# Fitting a nanobody to a Thermus response regulator

A glutamate stood out on one helix of the target, a charged side chain between a tyrosine and a valine, with a strand and an arginine-rich loop nearby. The target was a response regulator from Thermus, possibly a single domain of it, and the binder was a nanobody (VHH). All structures and binding changes described here were predicted by computation, and none was observed in an experiment.

Target sequence: MRWAWVVDDSPERYEVLGLFLQSRWGVEAVRFSPEVPEDFGEAWVVSLDYHLAGCTALEALKRLPPERLAGRLYVVHSTAGLEATLLEDWLRKQGLEVIRYPYTLIRMEVRPKRRLGRSGPVQPPG

Starting nanobody: QVQLQESGGGLVQPGGSLRLSCAASGTESPGTQWGWYRQAPGKERELVASINENGFIMYAESVEGRFTISRDNVKNTLYLQMNSLKPEDTAMYYCRDLDYDSWGQGTQVTVSS

Folding the sequences together gives this model.
């Protein structure tokens, strides 16, 4: 099964990010987490925000053995320009395949705005 | 327009299992993306799992391998099989249809000795 991993501490982004990865690279399933895991397993694509709860993605990735990073595509979806560039550059320096695709662009590409549901807050069930 | 009704919650011991169901009515077809969300007291709701009509699946890392989402498009029913339940899975579980931005009333899952 071709699957991907989404790392972002903003849960409202998970479905949009997952649908983008399916549409763009044909992944069949997505695992999502608010932090960089100890192992991405067999994930074919990993999509990363820079700022996470408690640390940055860059700090977390540096703690992993290099063999756990190899063999997949990395997507930097952070919208923070300098920070996204730092993460992108570090990943490239490790010899990894990486592209930058900010979340604001991803959101525009995934679905017509009407089908993504509402902008603004949604009242929780009663 | 769509009405969602969850069922299958309850009290269970750690390590136990539950199967949640969400029946949809008021539409000719299920939404493109259905999902299970949960909300523990004092916390924000979070996505647990979702599935679209083509079988594309998303899971929170915290439940992957323990929970299984599935759908029956003939019965317009969404399922969540929850195995190896832990106290941190305690929450109100909600079914959501993203196309209609609809929520069910919720079903309580409590994992305690």
């Amino acid at each position: 099964m071709r699957w991907a991993w989404v790392v972002d501490d903003s849960p409202e982004r998970y479905e949009v990010l997952g649908l983008f990865l399916q549409s763009r690279w044909g992944v069949e399933a997505v695992r999502f987490s608010p932090e960089v895991p100890e192992d991405f397993g067999e994930a074919w694509v990993v999509s990363l925000d820079y700022h996470l709860a408690g640390c940055t993605a860059l700090e977390a990735l540096k703690r992993l053995p290099p063999e756990r990073l190899a063999g997949r595509l990395y997507v930097v979806h952070s919208t923070a320009g300098l920070e996204a560039t730092l993460l992108e550059d570090w990943l490239r320096k490790q010899g990894l395949e990486v592209i930058r695709y900010p979340y604001t662009l991803i959101r525009m590409e995934v679905r017509p705005k009407r089908r993504l549901g509402r902008s603004g807050p949604v009242q929780p069930p009663g | 327009q769509v009405q969602l009704q969850e069922s299958g919650g309850g009290l269970v011991q750690p390590g136990g299992s539950l199967r949640l169901s969400c029946a949809a009515s008021g539409t000719e077809s299920p939404g493109t993306q259905w999902g299970w969300y949960r909300q523990a007291p004092g916390k924000e709701r979070e996505l647990v799992a979702s599935i679209n009509e083509n079988g594309f699946i998303m899971y929170a890392e915290s439940v992957e391998g323990r929970f299984t989402i599935s759908r029956d498009n003939v019965k317009n029913t969404l399922y969540l099989q929850m195995n190896s339940l832990k106290p941190e899975d305690t929450a109100m579980y909600y079914c959501r249809d993203l196309d209609y931005d609809s929520w069910g009333q919720g079903t309580q899952v409590t994992v305690s000795s």

Numbering ran sequentially along each chain rather than by an antibody scheme. Every substitution was made in the binder, and each variant was compared with the working design, the best one up to that point.

## CDR2 and the target helix

The first variant carried Phe56→Tyr in CDR2. The starting design had no reliable placement on the target, so Phe56 had no assignable partners. Computed against that design, the substitution was negative for binding. The variant, with its added ring hydroxyl, could not be placed either, leaving no contacts to explain the decline.

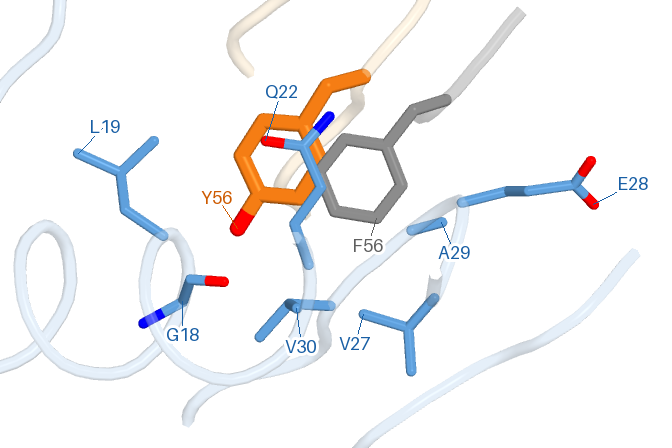
Phe56→Tyr near target Gly18, Leu19, Gln22 and Val27, with the old side chain gray, the new one orange and target residues blue. In every panel, a dashed line is a polar contact in that particular model; the description keeps to bonds found in a majority of the models.

Ser50→Thr added a methyl group to another CDR2 residue whose contacts were still undefined. Carrying it, the binder was predicted to be impaired relative to the starting design. No dependable pose emerged, so the cause remained unclear, and serine stayed.

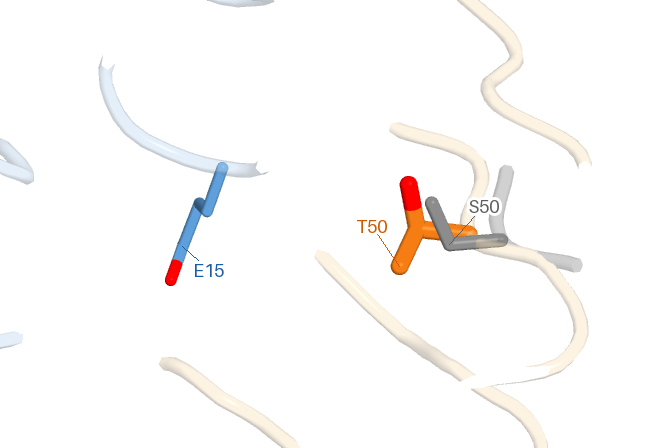
Ser50→Thr beside target Glu15.

Phe56→Leu exchanged the aromatic ring, still without known partners, for a smaller branched hydrocarbon. For predicted binding, this was highly beneficial. The binder now took a defined pose, with Leu56 against target Gly18, Leu19, Gln22, Val27 and Glu28. A glycine leaves a shallow hollow on a helix, and leucine plausibly fitted there better than either ring. This variant became the working design.

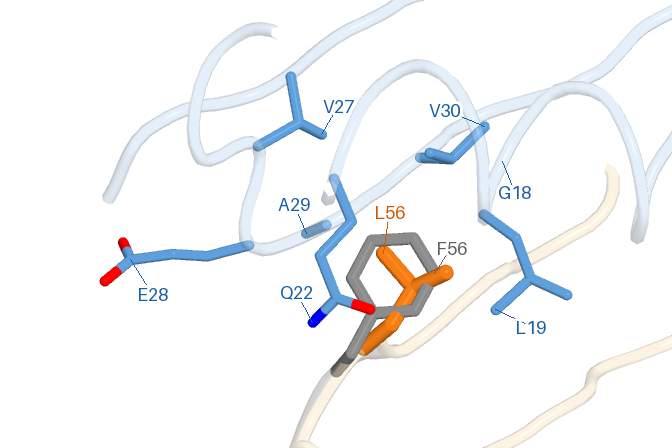
Phe56→Leu among target Gly18, Leu19, Gln22, Val27 and Glu28.

## CDR3 between helix and loop

Leu98→Trp enlarged a CDR3 residue that had only grazed target Glu15. The modelled complex bound more tightly than that of the working design. Trp98 lay against Glu15, Val16 and Leu19 on the target helix and Val110, Arg111 and Pro112 in the loop, suggesting that the broad indole bridged surfaces leucine could not span.

Elsewhere, binder Arg96 gained a salt bridge to target Glu15, binder Asp99 a hydrogen bond to the backbone of target Lys113, and binder Glu61 a contact with target Arg31. Binder Gln33 lost its hydrogen bond to Glu15. Trp98 was carried forward with Leu56.

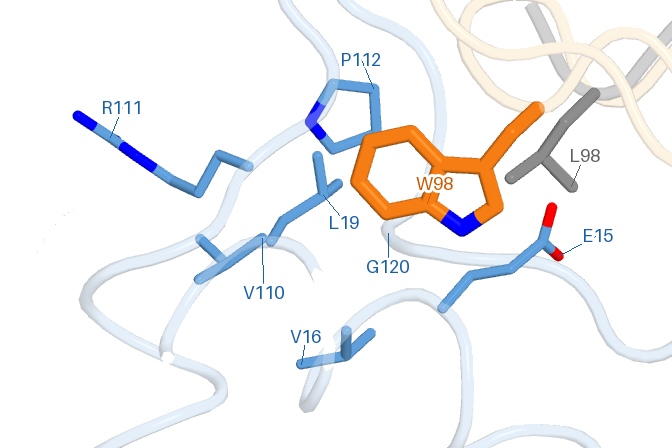
Leu98→Trp with target Glu15, Val16, Leu19, Val110, Arg111 and Pro112.

## The helix-strand junction and its surroundings

Met58→Ile altered a CDR2 residue nestled among target Tyr14, Glu15, Gly18, Val30 and Phe32. Under this substitution, computed binding was far worse, and the binder no longer had a trustworthy pose. Isoleucine branches next to the backbone and may have been harder to accommodate in this setting than flexible methionine.

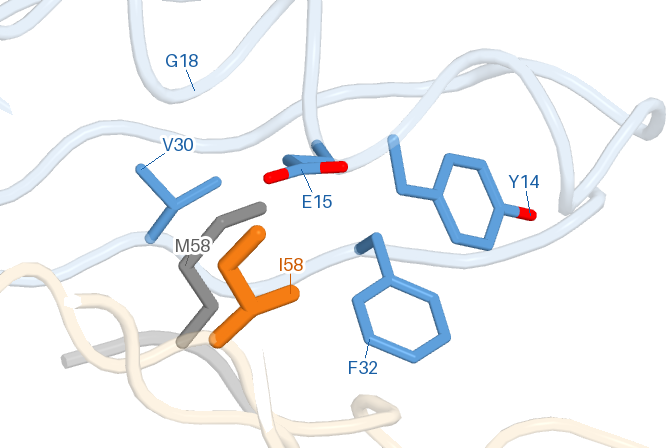
Met58→Ile among target Tyr14, Glu15, Gly18, Val30 and Phe32.

The next variant paired Met58→Ile with Gln33→Leu in CDR1, where glutamine had rested on target Glu15 and Leu19. Computed against the working design, the pair was roughly flat for binding. Leu33 kept both partners, while Ile58 touched target Glu15, Val30 and Phe32 but not Tyr14 or Gly18. Leu33 apparently offset the cost of isoleucine, although the contacts did not show how. Neither substitution was kept.

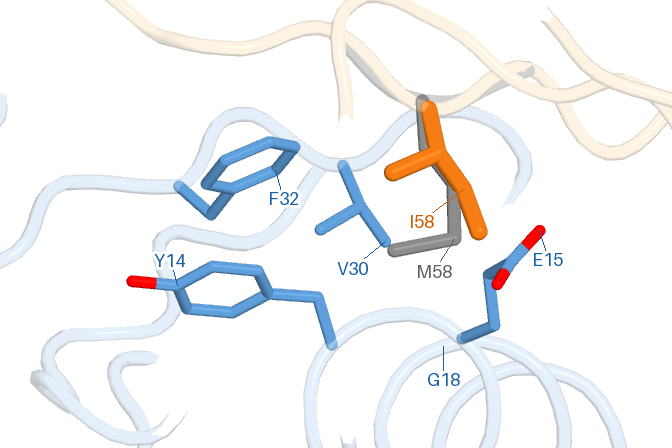
Met58→Ile in the paired variant, with target Tyr14, Glu15, Gly18, Val30 and Phe32.

Ser29→Ala in CDR1 came with Asn52→Ser in CDR2. Ser29 had brushed target Arg114, and Asn52 had hydrogen-bonded to target Gln22. Carrying both, the binder was essentially unchanged in predicted binding. Its Ala29 made no lasting contact, Ser52 only skimmed target Leu19 and Gln22, and binder Trp103 left target Pro124. The Asn52 hydrogen bond seemed dispensable here, but the working design stayed as it was.

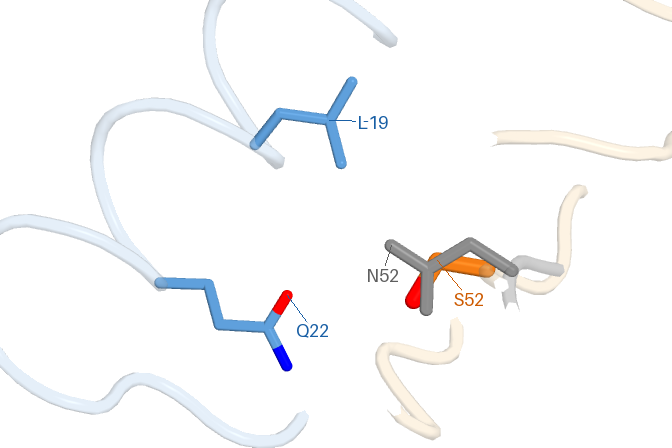
Asn52→Ser beside target Leu19 and Gln22.

Ile57→Leu in CDR2 was combined with Asp99→Glu in CDR3. Ile57 had formed backbone-to-backbone hydrogen bonds with target Glu28 and Val30, while Asp99 had bonded to the backbone of target Lys113 and touched Arg114. For modelled binding, the pair was inconsequential, and it was not adopted.

Leu57 kept the same bonds, as suited a pairing made by the main chain. The longer Glu99 touched target Pro112 and Lys113 and bonded to the backbones of Lys113 and Arg114, while binder Glu61 lost its contact with target Arg31.

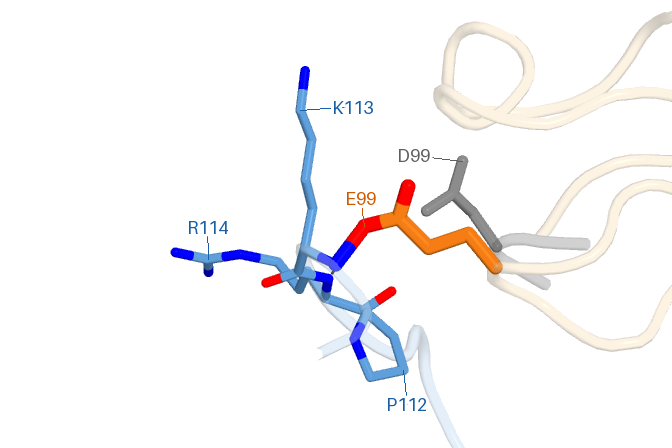
Asp99→Glu with target Pro112, Lys113 and Arg114.

## Around target Glu15

Gly35→Asn put a side chain at a CDR1 position that had made no steady contact. The resulting complex was predicted to bind less tightly than the working design. Asn35 hydrogen-bonded to target Glu15, but binder Ser50 lost both its bond and its packing there, and Trp98 lost target Arg111. The new amide probably displaced an existing partner of the carboxylate.

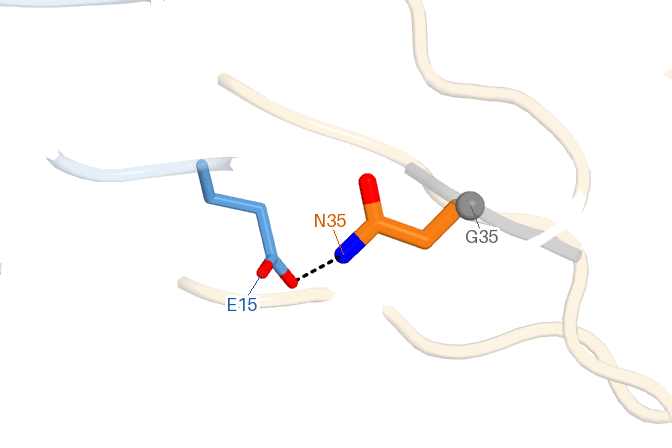
Gly35→Asn beside target Glu15.

Ser50→Tyr replaced the small CDR2 residue that both touched and hydrogen-bonded to target Glu15. Under this substitution, predicted binding was much worse. Tyr50 still touched Glu15 but made no bond. In the binder framework, Tyr37 lost its own bond to Glu15, and Leu47 came away from target Tyr14 and Glu15. The ring likely crowded this polar cluster, at a cost that a new contact between binder Asp99 and target Arg115 did not repay.

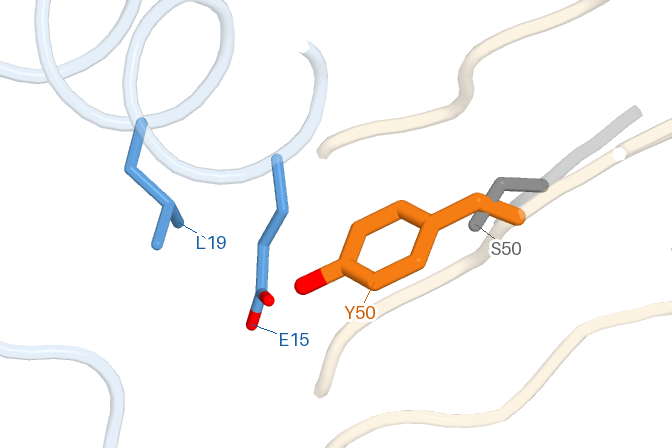
Ser50→Tyr with target Glu15 and Leu19.

Gly35→Ala added just a methyl where glycine had lacked a regular partner. Computed against the working design, it was about flat for binding, and glycine stayed. Ala35 lightly touched target Glu15, and binder Gln33 regained its bond to that residue. Binder Trp98, Tyr100 and Trp103 lost contacts with target Arg111, Arg114 and Pro124, respectively. Unlike the amide, a methyl apparently fitted without disturbing Ser50.

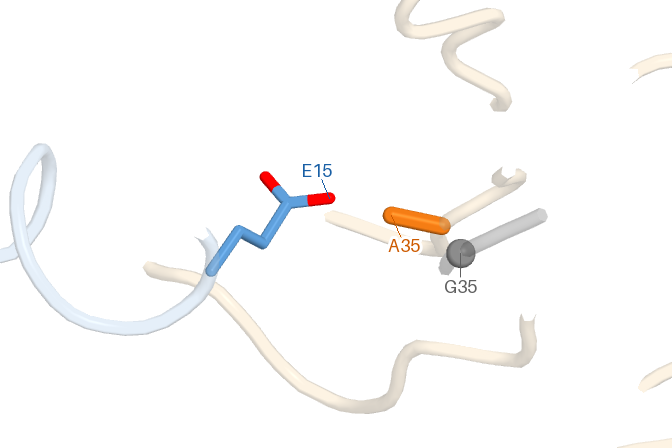
Gly35→Ala beside target Glu15.

## The basic loop and the strand edge

Asp99→Glu and Tyr100→Thr changed adjacent CDR3 residues. Both had leaned on target Arg114, and Asp99 had also bonded to the backbone of Lys113. Carrying the pair, the binder was expected to bind about as well as before, and it was set aside.

Glu99 touched target Arg114 and made a backbone hydrogen bond with Arg115, whereas Thr100 scarcely reached either. Binder Glu28 gained a salt bridge to target Arg114, and binder Trp103 lost target Pro124. The loop seemed to accept several comparable arrangements.

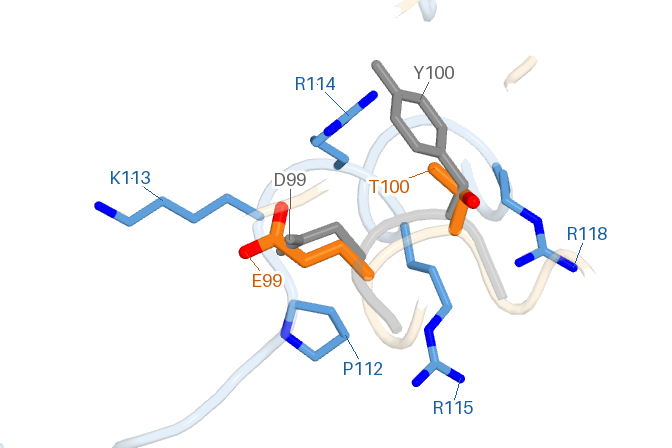
Asp99→Glu and Tyr100→Thr with target Pro112, Lys113, Arg114 and Arg115.

Tyr59→Trp enlarged a CDR2 residue whose backbone had paired with that of target Val30 and Phe32. For computed binding, the substitution made little difference, and tyrosine was retained. Trp59 preserved the pairing and added contacts with target Ala29 and Arg31, while binder Trp103 again lost target Pro124. As at position 57, the main chain probably mattered more than the choice between similar side chains.

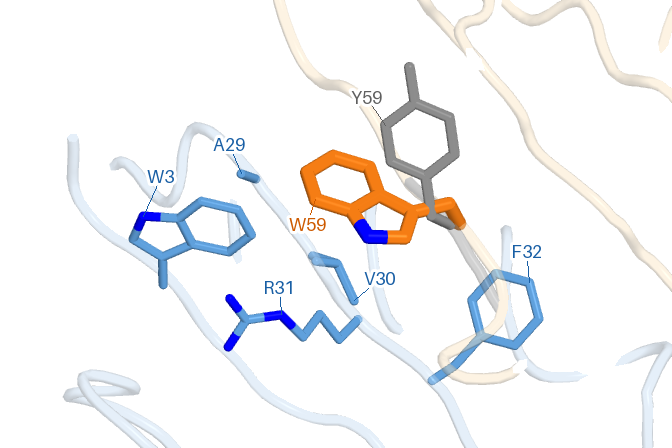
Tyr59→Trp with target Trp3, Ala29, Val30, Arg31 and Phe32.

## Either side of target Leu19

Leu56→Pro changed the CDR2 residue lying against target Gly18, Leu19 and Gln22. The modelled complex bound far less tightly than the working design and had no reliable pose. Proline restricts the backbone, lacks an amide hydrogen and has less reach than leucine, any of which could have mattered next to the strand pairing.

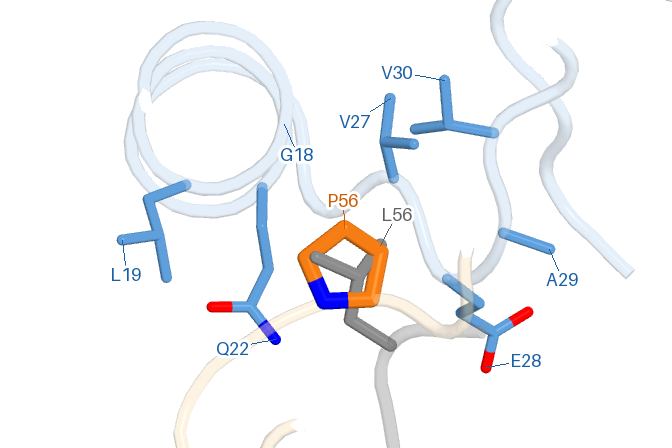
Leu56→Pro near target Gly18, Leu19, Gln22 and Val27.

Trp98→Ala removed the CDR3 indole that had spanned target Glu15, Val16, Leu19 and Val110 through Pro112. Under this substitution, predicted binding was worse. Ala98 had no persistent contact, and binder Glu61, Asp99 and Tyr100 lost interactions with target Arg31, Lys113 and Arg114, respectively, although binder Gln33 recovered its bond to Glu15. This supported the idea that a large side chain at position 98 linked helix and loop.

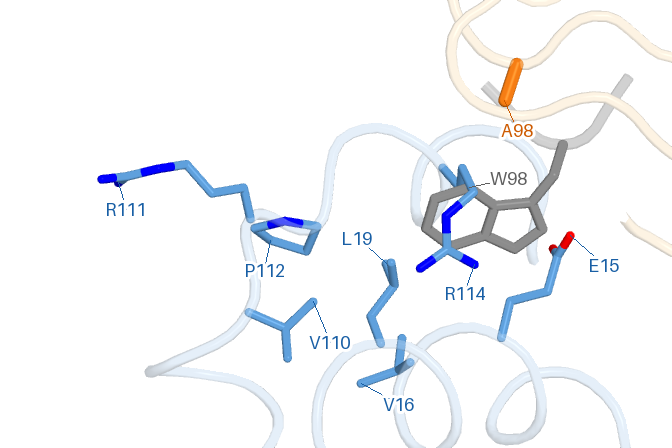
Trp98→Ala with target Glu15, Val16, Leu19, Val110, Arg111 and Pro112.

Thr32→Phe in CDR1 came with Tyr100→Asn in CDR3. Thr32 had lacked a steady partner, and Tyr100 had rested on target Arg114. Computed against the working design, the pair was positive for binding, and both were carried forward.

The binder's new Phe32 packed against target Leu19 and Lys113, Asn100 only grazed target Arg114 and Arg115, and binder Trp103 lost target Pro124. A phenyl ring suits both leucine and the hydrocarbon stem of lysine, so it may have formed another bridge from helix to loop. Neither substitution was tried alone, however, so the gain belonged to the pair.

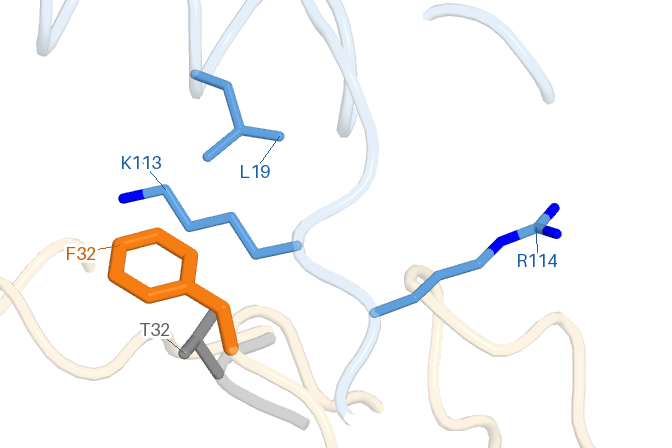
Thr32→Phe with target Leu19, Lys113 and Arg114.

Glu53→Lys and Leu56→His were made together in CDR2. Glu53 had formed a salt bridge with target Arg115, and Leu56 had touched target Gly18, Gln22, Val27, Glu28 and Ala29. Carrying both, the binder was severely impaired in predicted binding and could not be placed with confidence. Lysine may have repelled the basic loop, and a polar ring may have fitted the leucine site poorly, but the two effects could not be separated.

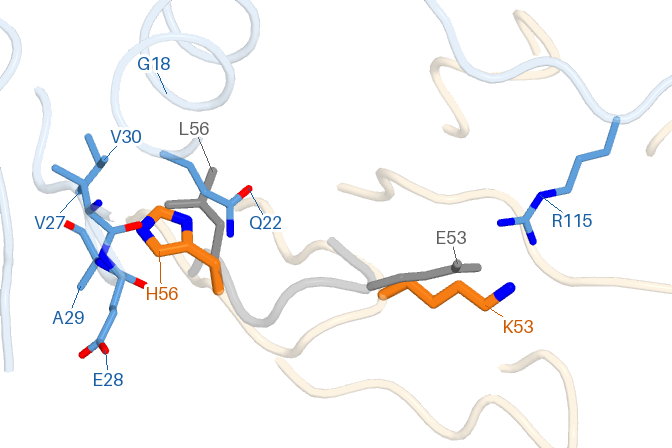
Leu56→His and Glu53→Lys laid onto the working design's pose, with target Gly18, Gln22, Val27, Glu28 and Arg115.

Glu28→Asp in the binder's CDR1 accompanied Leu56→Glu. Binder Glu28 had barely reached target Arg115, while Leu56 had occupied its site by target Gly18 and Val27. For computed binding, the pair was very harmful, and no dependable pose remained. A carboxylate in that snug site, close to the target's own Glu28, was a plausible cause, though the CDR1 change could not be ruled out.

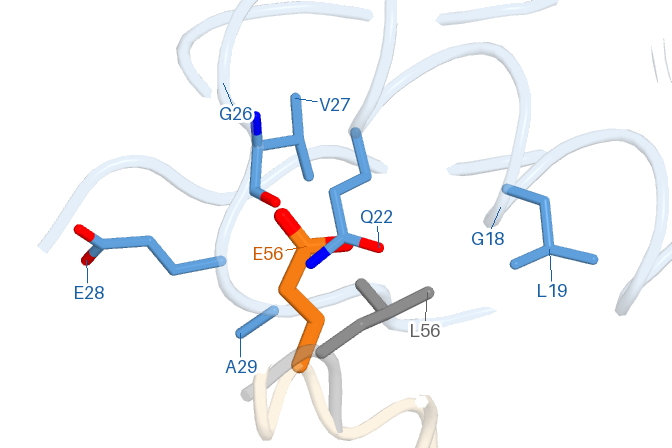
Leu56→Glu laid onto the working design's pose, with target Gly18, Leu19, Gln22, Val27 and Glu28.

## The whole interface

The best design carried Thr32→Phe, Phe56→Leu, Leu98→Trp and Tyr100→Asn. It was predicted to bind far better than the starting nanobody, with a confidently modelled interface.

Final nanobody: QVQLQESGGGLVQPGGSLRLSCAASGTESPGFQWGWYRQAPGKERELVASINENGLIMYAESVEGRFTISRDNVKNTLYLQMNSLKPEDTAMYYCRDWDNDSWGQGTQVTVSS

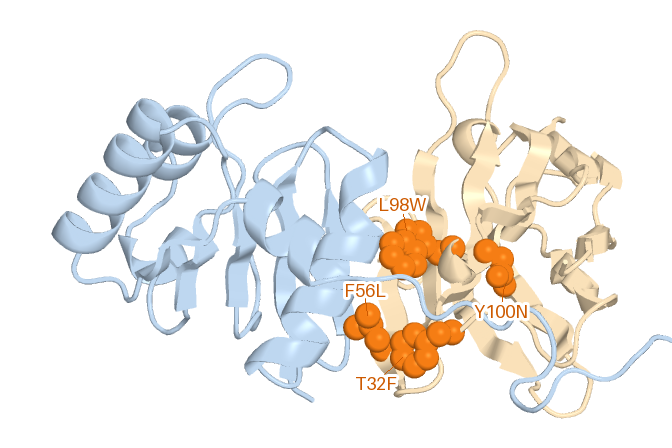
The final complex, with the target pale blue, the binder pale orange and the side chains that differ from the start shown as orange spheres.

The predictions favored a medium-sized aliphatic side chain, leucine, at binder position 56 over target Gly18, and a large aromatic one, tryptophan, at 98 between helix and loop. Phenylalanine at 32 and asparagine at 100 were favored as a pair. Flexible methionine was the safer choice at 58, where isoleucine was tolerated only alongside Leu33.

In the preferred model, target Glu15 was held by hydrogen bonds from binder Tyr37 and Ser50 and a salt bridge from Arg96, with a small residue, glycine or alanine, suiting position 35. The backbones of binder residues 57, 59 and 61 paired with target Glu28, Val30 and Phe32. Acidic binder residues met the basic surroundings, with Glu53 at target Arg115, Glu64 at Arg31 and Asp99 at the Lys113 backbone.

The predictions disfavored phenylalanine, tyrosine and proline at 56, as well as the paired changes that put histidine or glutamate there. They also argued against enlarging Ser50, placing asparagine at 35 or shrinking Trp98. They favored filling the space between helix and loop while leaving the strand pairing and the bonds from Tyr37 and Ser50 to target Glu15 intact.